Researcher: The target is the peptide maturation system acyl carrier-related protein from Holdemanella.

Target sequence: MIDNLQIYSKVKGLIKAYYGIEENIIDNNYKVSLFLKPFEFSPIELVKLYILIKQSFNMDFIEEDFLNYNFLSIDSIVVMIKRKLDEKDEKCS

Starting binder sequence: MSAQEKLESLWFKKDRKLVRIVLIIAKMYLKIVLPENPNYDEEEIIKKMIEGVKKAKAEGKTSKEELLQAVFDVFDEAVEEIKKQ

Modeller: Every structure and binding change here is computed rather than measured, and reflects how a predictive model judges each variant's interface.

Researcher: What does Arg20Tyr/Val22Leu/Tyr29Ile do? On binder helix 2, Arg20 forms a salt bridge with target Glu63, Val22 touches target Val47, and Tyr29 lies against target Phe35 and Pro43.

Modeller: It is expected to reduce affinity greatly, so the starting binder remains the working design. No reliable bound arrangement emerges. Losing both a charge pair and an aromatic contact is a plausible cause.

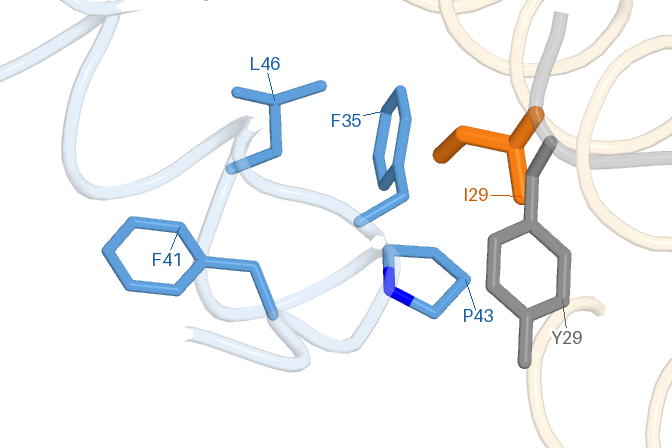
Tyr29Ile, with the old side chain gray, the new one orange, and target Phe35, Phe41, Pro43 and Leu46 blue. Each close-up shows one of several predicted models, with close polar atoms joined by dashes; the text goes by what most predictions agree on, which may be fewer bonds.

Researcher: And Ile24Arg/Leu68Phe/Phe72Tyr? Binder Ile24 meets target Glu63 and Phe66. On binder helix 4, Leu68 touches target Val47, and Phe72 covers target Pro43, Ile44 and Val47.

Modeller: A large drop in affinity is expected. The new rings both contact target Ile44 and Val47, and the arginine pairs with target Glu63, but binder Arg20 loses that salt bridge. The arginines may compete for one carboxylate.

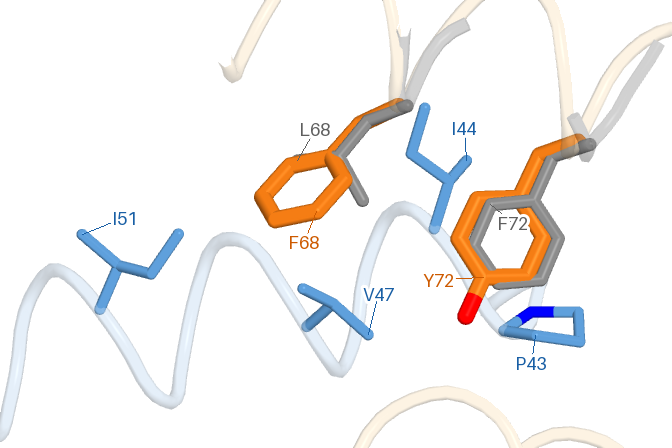
Phe72Tyr and Leu68Phe beside target Pro43, Ile44, Val47 and Ile51.

Researcher: What about Lys17Tyr/Tyr29Leu/Leu68Ser? Binder Lys17 hydrogen-bonds to the backbone of target Phe61, while the other two between them contact target Phe35, Pro43 and Val47.

Modeller: This is expected to reduce affinity sharply. The binder cannot be placed with confidence, so I can only infer that shrinking two hydrophobic contacts and removing the lysine's amino group costs too much.

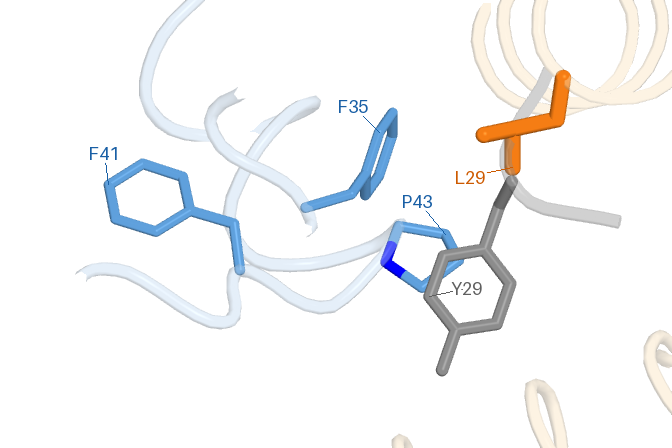
Tyr29Leu near target Phe35, Phe41 and Pro43.

Researcher: How does Ile25Leu/Tyr29Phe/Gln69Arg fare? Binder Ile25 sits against target Pro43, Leu46 and Val47, the tyrosine against target Phe35 and Pro43, and the glutamine against target Ile44.

Modeller: It is expected to reduce affinity. The phenylalanine keeps the tyrosine's partners, and the leucine trades target Pro43 for Phe66. The arginine finds no steady partner, and binder Leu68 and Phe72 lose target Val47, suggesting that helix 4 sits less snugly.

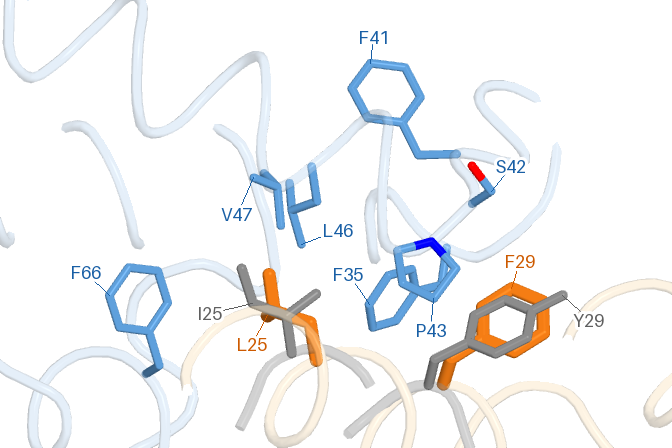
Ile25Leu and Tyr29Phe among target Phe35, Pro43, Leu46, Val47 and Phe66.

Researcher: Take Lys17Tyr/Tyr29Leu/Asp76Val. The lysine and tyrosine contact target Phe61, Phe35 and Pro43, while binder Asp76 has no steady partner on the target.

Modeller: Affinity is expected to fall steeply, again without a dependable model of the complex. Both designs containing Lys17Tyr/Tyr29Leu behave this way, which casts suspicion on the pair without separating its members.

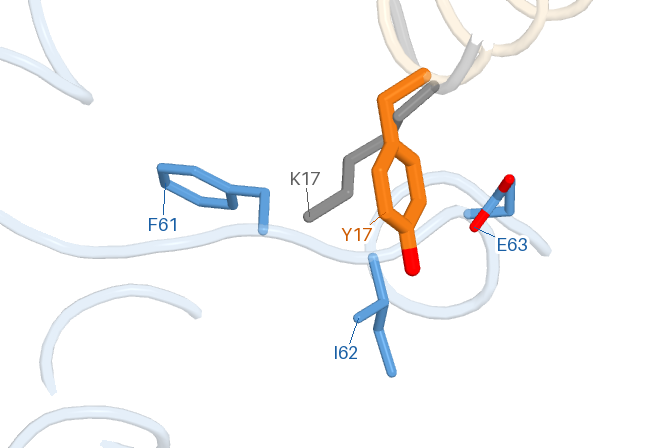
Lys17Tyr, laid onto the earlier design's pose, beside target Phe61, Ile62 and Glu63.

Researcher: What happens with Ile25Leu/Gln69Met/Phe75Glu? Binder Ile25 and Phe75 both touch target Pro43, and binder Gln69 touches target Ile44.

Modeller: The design is expected to reduce affinity severely. Its placement is too uncertain to assign contacts, but a carboxylate is probably a poor replacement for a ring beside the nonpolar proline.

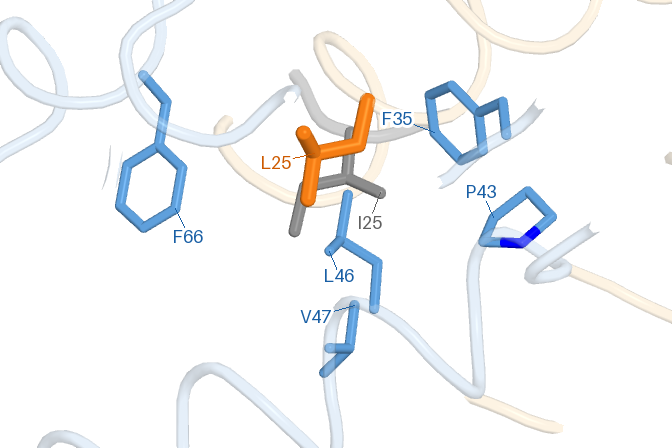
Ile25Leu with target Phe35, Pro43, Leu46, Val47 and Phe66.

Researcher: And Tyr29Arg/Ile32Leu/Phe75Trp? Binder Ile32 reaches target Phe35, Leu36 and Leu72, and binder Tyr29 and Phe75 rest on target Pro43.

Modeller: Much lower affinity is expected. The arginine preserves the tyrosine's contacts, but the leucine keeps only target Phe35, the tryptophan makes no lasting contact, and binder Lys17 loses its backbone hydrogen bond. Thinner packing at several sites may explain it.

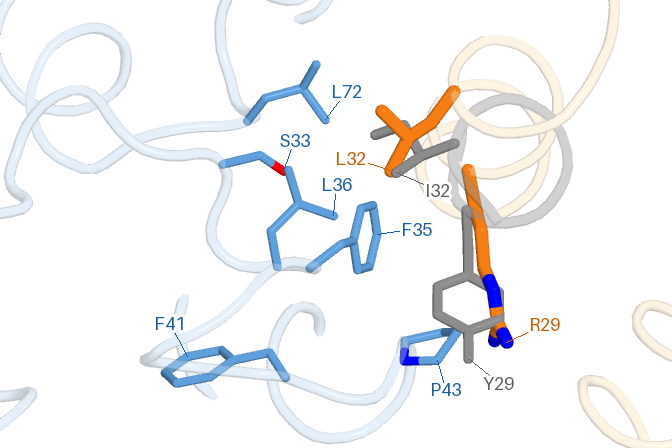
Ile32Leu and Tyr29Arg near target Phe35, Leu36, Pro43 and Leu72.

Researcher: What of Met28Gln/Asn37His/Ile50Val? Binder Met28 lies against target Tyr69. Binder Asn37, in a loop, and Ile50, in helix 3, do not consistently meet the target.

Modeller: This is expected to enhance affinity, and it becomes the working design. The glutamine still touches target Tyr69 and adds a hydrogen bond to the backbone of target Phe66. Helix 2 also gains contacts with target Tyr50, Glu63 and Leu67, while losing others with target Pro43 and Leu72. The amide, a donor that methionine lacks, is a likely contributor, though it is not tested alone.

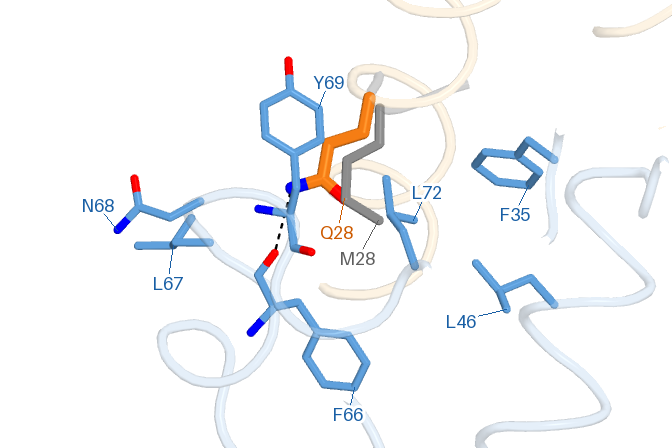
Met28Gln with target Phe66, Leu67, Asn68 and Tyr69.

Researcher: From there, what does Ile25Met/Gly52Ala/Asp76Val do? Binder Ile25 now touches target Val47 and Phe66, the glycine in helix 3 has no regular partner on the target, and the aspartate grazes target Pro43.

Modeller: It is expected to reduce affinity. The methionine additionally reaches target Leu46 and Phe71, but binder Gln69 loses target Ile44 and binder Phe72 loses target Val47. The longer side chain may fit awkwardly alongside helix 4 as it stands.

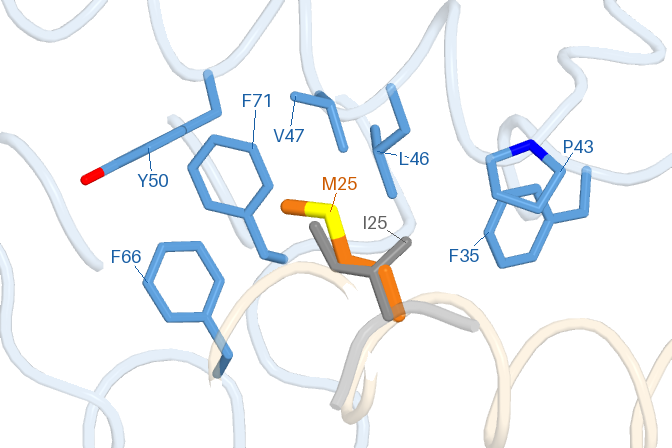
Ile25Met among target Leu46, Val47, Tyr50, Phe66 and Phe71.

Researcher: How about Lys31Ala/Phe72Leu/Phe75Leu? Binder Lys31 brushes target Tyr69, and the two rings together cover target Pro43, Ile44 and Val47.

Modeller: A large reduction in affinity is expected. The alanine contacts target Tyr69 and binder Leu75 retains target Pro43, but binder Leu72 keeps only target Ile44. Helix 2 also loses contacts with target Leu67 and Val47. Shrinking both rings, with no added bulk nearby, may leave this hydrophobic patch underfilled.

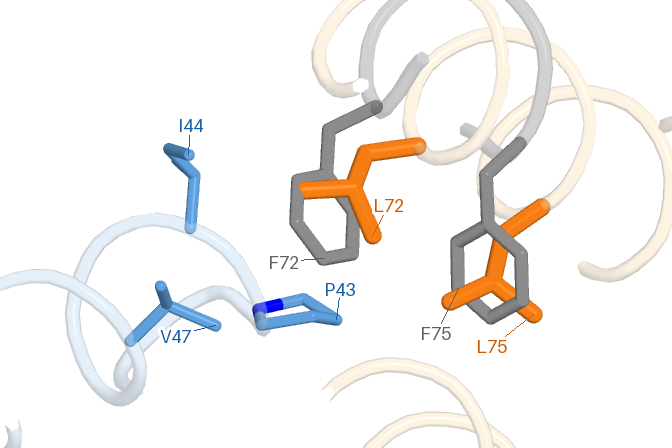
Phe72Leu and Phe75Leu opposite target Pro43, Ile44 and Val47.

Researcher: And Ser2Thr/Trp11Phe/Lys17Arg? The first two are loop residues with no lasting hold on the target. The lysine currently pairs with target Asp60 and bonds to the backbone of target Phe61.

Modeller: Affinity is expected to stay about the same, so these substitutions are not kept. The arginine lies along target Ile62 and Glu63 and forms a salt bridge with the latter. Exchanging one acidic partner for another, with mixed packing changes elsewhere, may be an even trade.

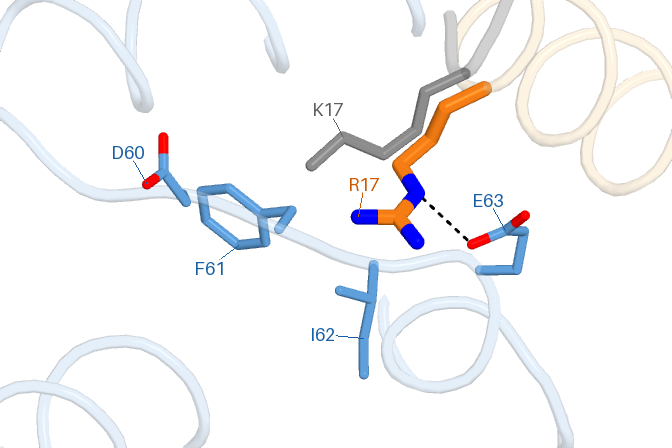
Lys17Arg beside target Asp60, Phe61, Ile62 and Glu63.

Researcher: How does Gln28Asp/Tyr29Arg/Phe72Gln compare? The glutamine bonds to the backbone of target Phe66 and touches target Tyr69, and the two rings together meet target Phe35, Pro43, Ile44 and Val47.

Modeller: It is expected to reduce affinity greatly. The aspartate stays against target Tyr69 but loses the hydrogen bond. Binder Arg29 bonds to the backbone of target Phe41, and binder Gln72 bonds to target Ser42 while giving up target Pro43 and Val47. The new polar contacts apparently cannot repay the lost amide bond and hydrophobic cover.

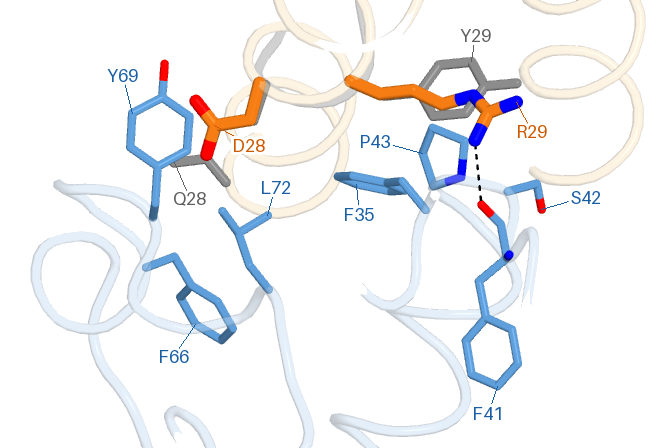
Tyr29Arg and Gln28Asp near target Phe35, Phe41, Pro43, Phe66 and Tyr69.

Researcher: What does Lys17Arg/Val22Ala/Asp76Val give? The lysine engages target Asp60 and Phe61, the valine touches target Val47, and the aspartate skims target Pro43.

Modeller: It is expected to enhance affinity, and all three substitutions enter the working design. The arginine again engages target Ile62 and Glu63, the alanine still touches target Val47, and the new valine has no persistent contact. Since the arginine makes the same contacts in the neutral Ser2Thr/Trp11Phe/Lys17Arg design, the smaller alanine or the removed negative charge may matter, but the contacts do not settle it.

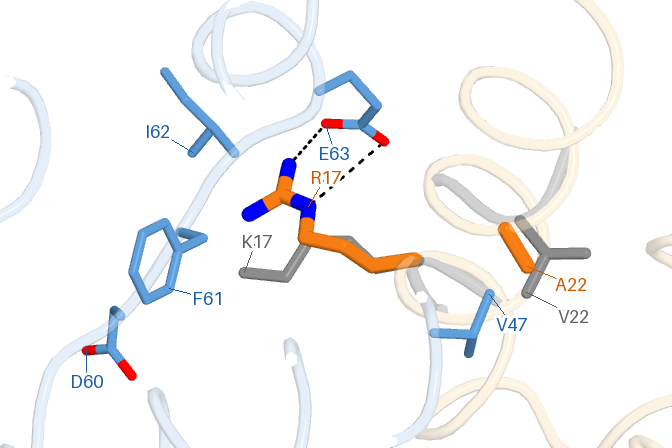
Lys17Arg and Val22Ala with target Val47, Asp60, Ile62 and Glu63.

Researcher: What about Ile24Pro/Gln69Asp/Phe72Arg? The isoleucine meets target Glu63, Phe66 and Leu67, the glutamine grazes target Ile44 and Lys48, and the ring covers target Pro43, Ile44 and Val47.

Modeller: A steep loss of affinity is expected. The proline keeps only target Leu67 and probably distorts helix 2, whose Arg17 shifts from target Glu63 to Asp60. The aspartate pairs with target Lys48 and the new arginine with target Glu45, but that arginine also lies near the positive lysine and loses target Pro43 and Val47. Salt bridges seem a poor exchange for this packing.

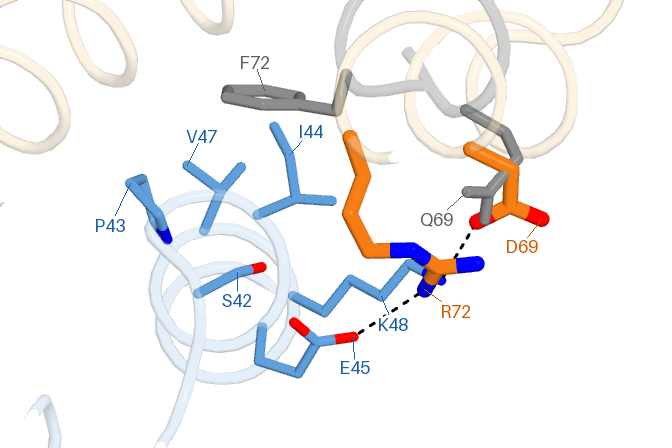
Phe72Arg and Gln69Asp beside target Pro43, Ile44, Glu45, Val47 and Lys48.

Researcher: And Arg17Phe/Ile21Leu/Phe72Pro? The arginine engages target Ile62 and Glu63, binder Ile21 touches target Tyr50, Glu63 and Phe66, and binder Phe72 has the same three partners.

Modeller: This is expected to reduce affinity sharply. Binder Phe17 lies along target Phe61, Ile62 and Glu63 without a salt bridge, the leucine loses target Glu63, and the proline holds only target Ile44. A lost charge pair and a disturbed helix 4 are both likely costs.

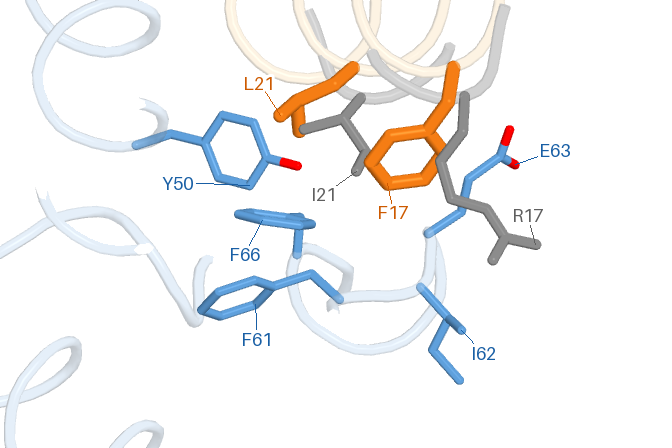
Arg17Phe and Ile21Leu with target Tyr50, Phe61, Ile62, Glu63 and Phe66.

Researcher: Consider Ala22Ile/Lys31Leu/Gln69Asp. The alanine touches target Val47, the lysine brushes target Tyr69, and the glutamine skims target Ile44 and Lys48.

Modeller: Lower affinity is expected. All three positions keep their partners, so their own contacts do not explain it. Binder Leu18, Ile21 and Ile25 lose target Ile51, Glu63 and Leu46 respectively, perhaps because the bulkier residue at 22 nudges helix 2.

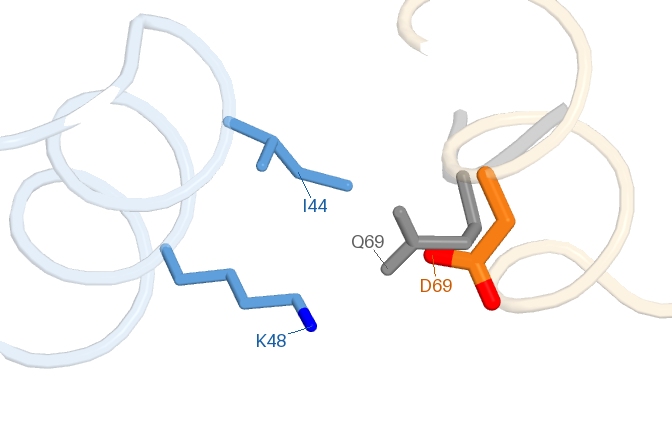
Gln69Asp near target Ile44 and Lys48.

Researcher: What does Arg17Met/Ile21Met/Phe75Tyr do? The arginine pairs with target Glu63, the isoleucine meets target Tyr50, Glu63 and Phe66, and the ring rests on target Pro43.

Modeller: Affinity is expected to drop greatly. Binder Met21 retains target Tyr50 and Phe66, but the other two new side chains find no stable partner. Binder Arg20 also lets go of target Glu63, and losing both salt bridges to that glutamate probably matters.

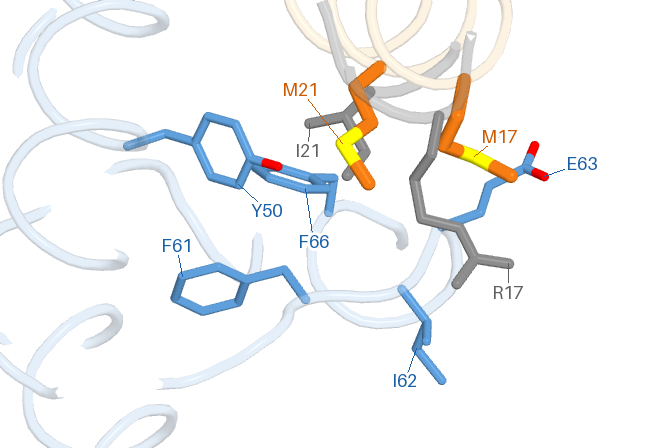
Ile21Met and Arg17Met beside target Tyr50, Ile62, Glu63 and Phe66.

Researcher: How about Arg17Gln/Arg20Tyr/Ile24Leu? Both arginines pair with target Glu63, and the isoleucine touches target Glu63, Phe66 and Leu67.

Modeller: It is expected to reduce affinity severely. The glutamine hydrogen-bonds to target Lys54 and the backbone of target Phe61, the tyrosine bonds to the backbone of target Glu63, and the leucine keeps only target Phe66. Neutral hydrogen bonds seem unable to replace two charge pairs and the lost packing.

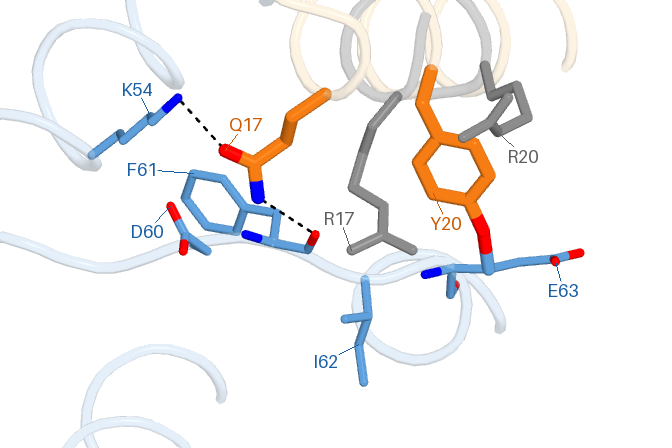
Arg17Gln and Arg20Tyr with target Lys54, Asp60, Phe61, Ile62 and Glu63.

Researcher: And Ile25Met/Val71Met/Phe72Leu? Binder Ile25 touches target Leu46, Val47 and Phe66, binder Val71 has no regular target partner, and the ring covers target Pro43, Ile44 and Val47.

Modeller: This is expected to enhance affinity, and it becomes the working design. Binder Met25 adds target Tyr50 and Phe71, and binder Leu72 keeps target Pro43 and Ile44. Binder Val76 takes over from Phe75 against target Pro43, while binder Ala22 loses target Val47. Ile25Met and Phe72Leu each appear in an earlier, less favorable design, so the smaller leucine may make room for the methionine, though Val71Met and other differences could also contribute.

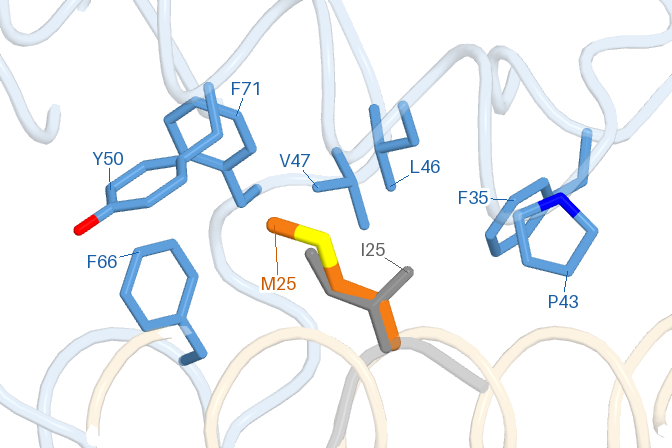
Ile25Met among target Leu46, Val47, Tyr50, Phe66 and Phe71.

Researcher: Which design is best overall?

Modeller: That one, with a confidently modelled interface and much higher expected affinity than the starting binder. It carries Lys17Arg/Val22Ala/Ile25Met/Met28Gln/Asn37His/Ile50Val/Val71Met/Phe72Leu/Asp76Val.

Final binder sequence: MSAQEKLESLWFKKDRRLVRIALIMAKQYLKIVLPEHPNYDEEEIIKKMVEGVKKAKAEGKTSKEELLQAMLDVFVEAVEEIKKQ

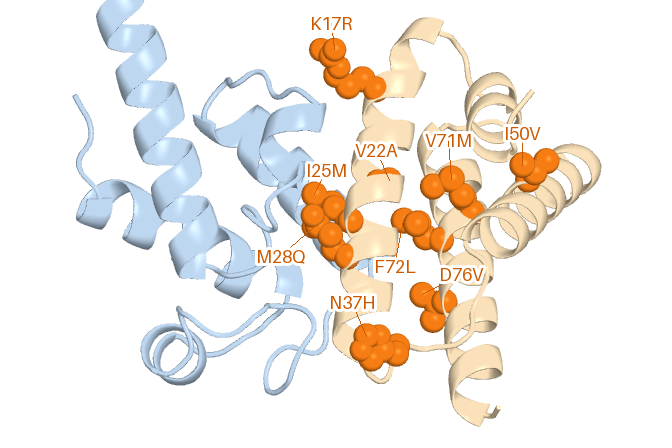
The final complex, with the target pale blue, the binder pale orange, and side chains that differ from the start as orange spheres.

Researcher: What does this target want from a binder?

Modeller: The predictions favor a largely hydrophobic face on binder helix 2, with positive charge at one end, where Arg17 and Arg20 pair with target Glu63. Binder Leu18, Ile21, Ile24 and a long, flexible Met25 cover the patch around target Val47, Tyr50 and Phe66. An amide at binder position 28 bonds to the target backbone, while binder Tyr29 and Ile32 cover target Phe35. On binder helix 4, uncharged Leu68, Gln69, Leu72 and Val76 meet target Pro43 and Ile44. A small residue seems to suit binder position 22, and leucine at 72 is favored in company with methionines at 25 and 71.

The predictions disfavor designs that remove the binder's positive charge at 17 or 20, replace Tyr29, put proline in either helix, or bring polar or charged groups to 72 or 75, even when new hydrogen bonds or salt bridges form. Because the substitutions come in groups, each single-position preference remains an inference.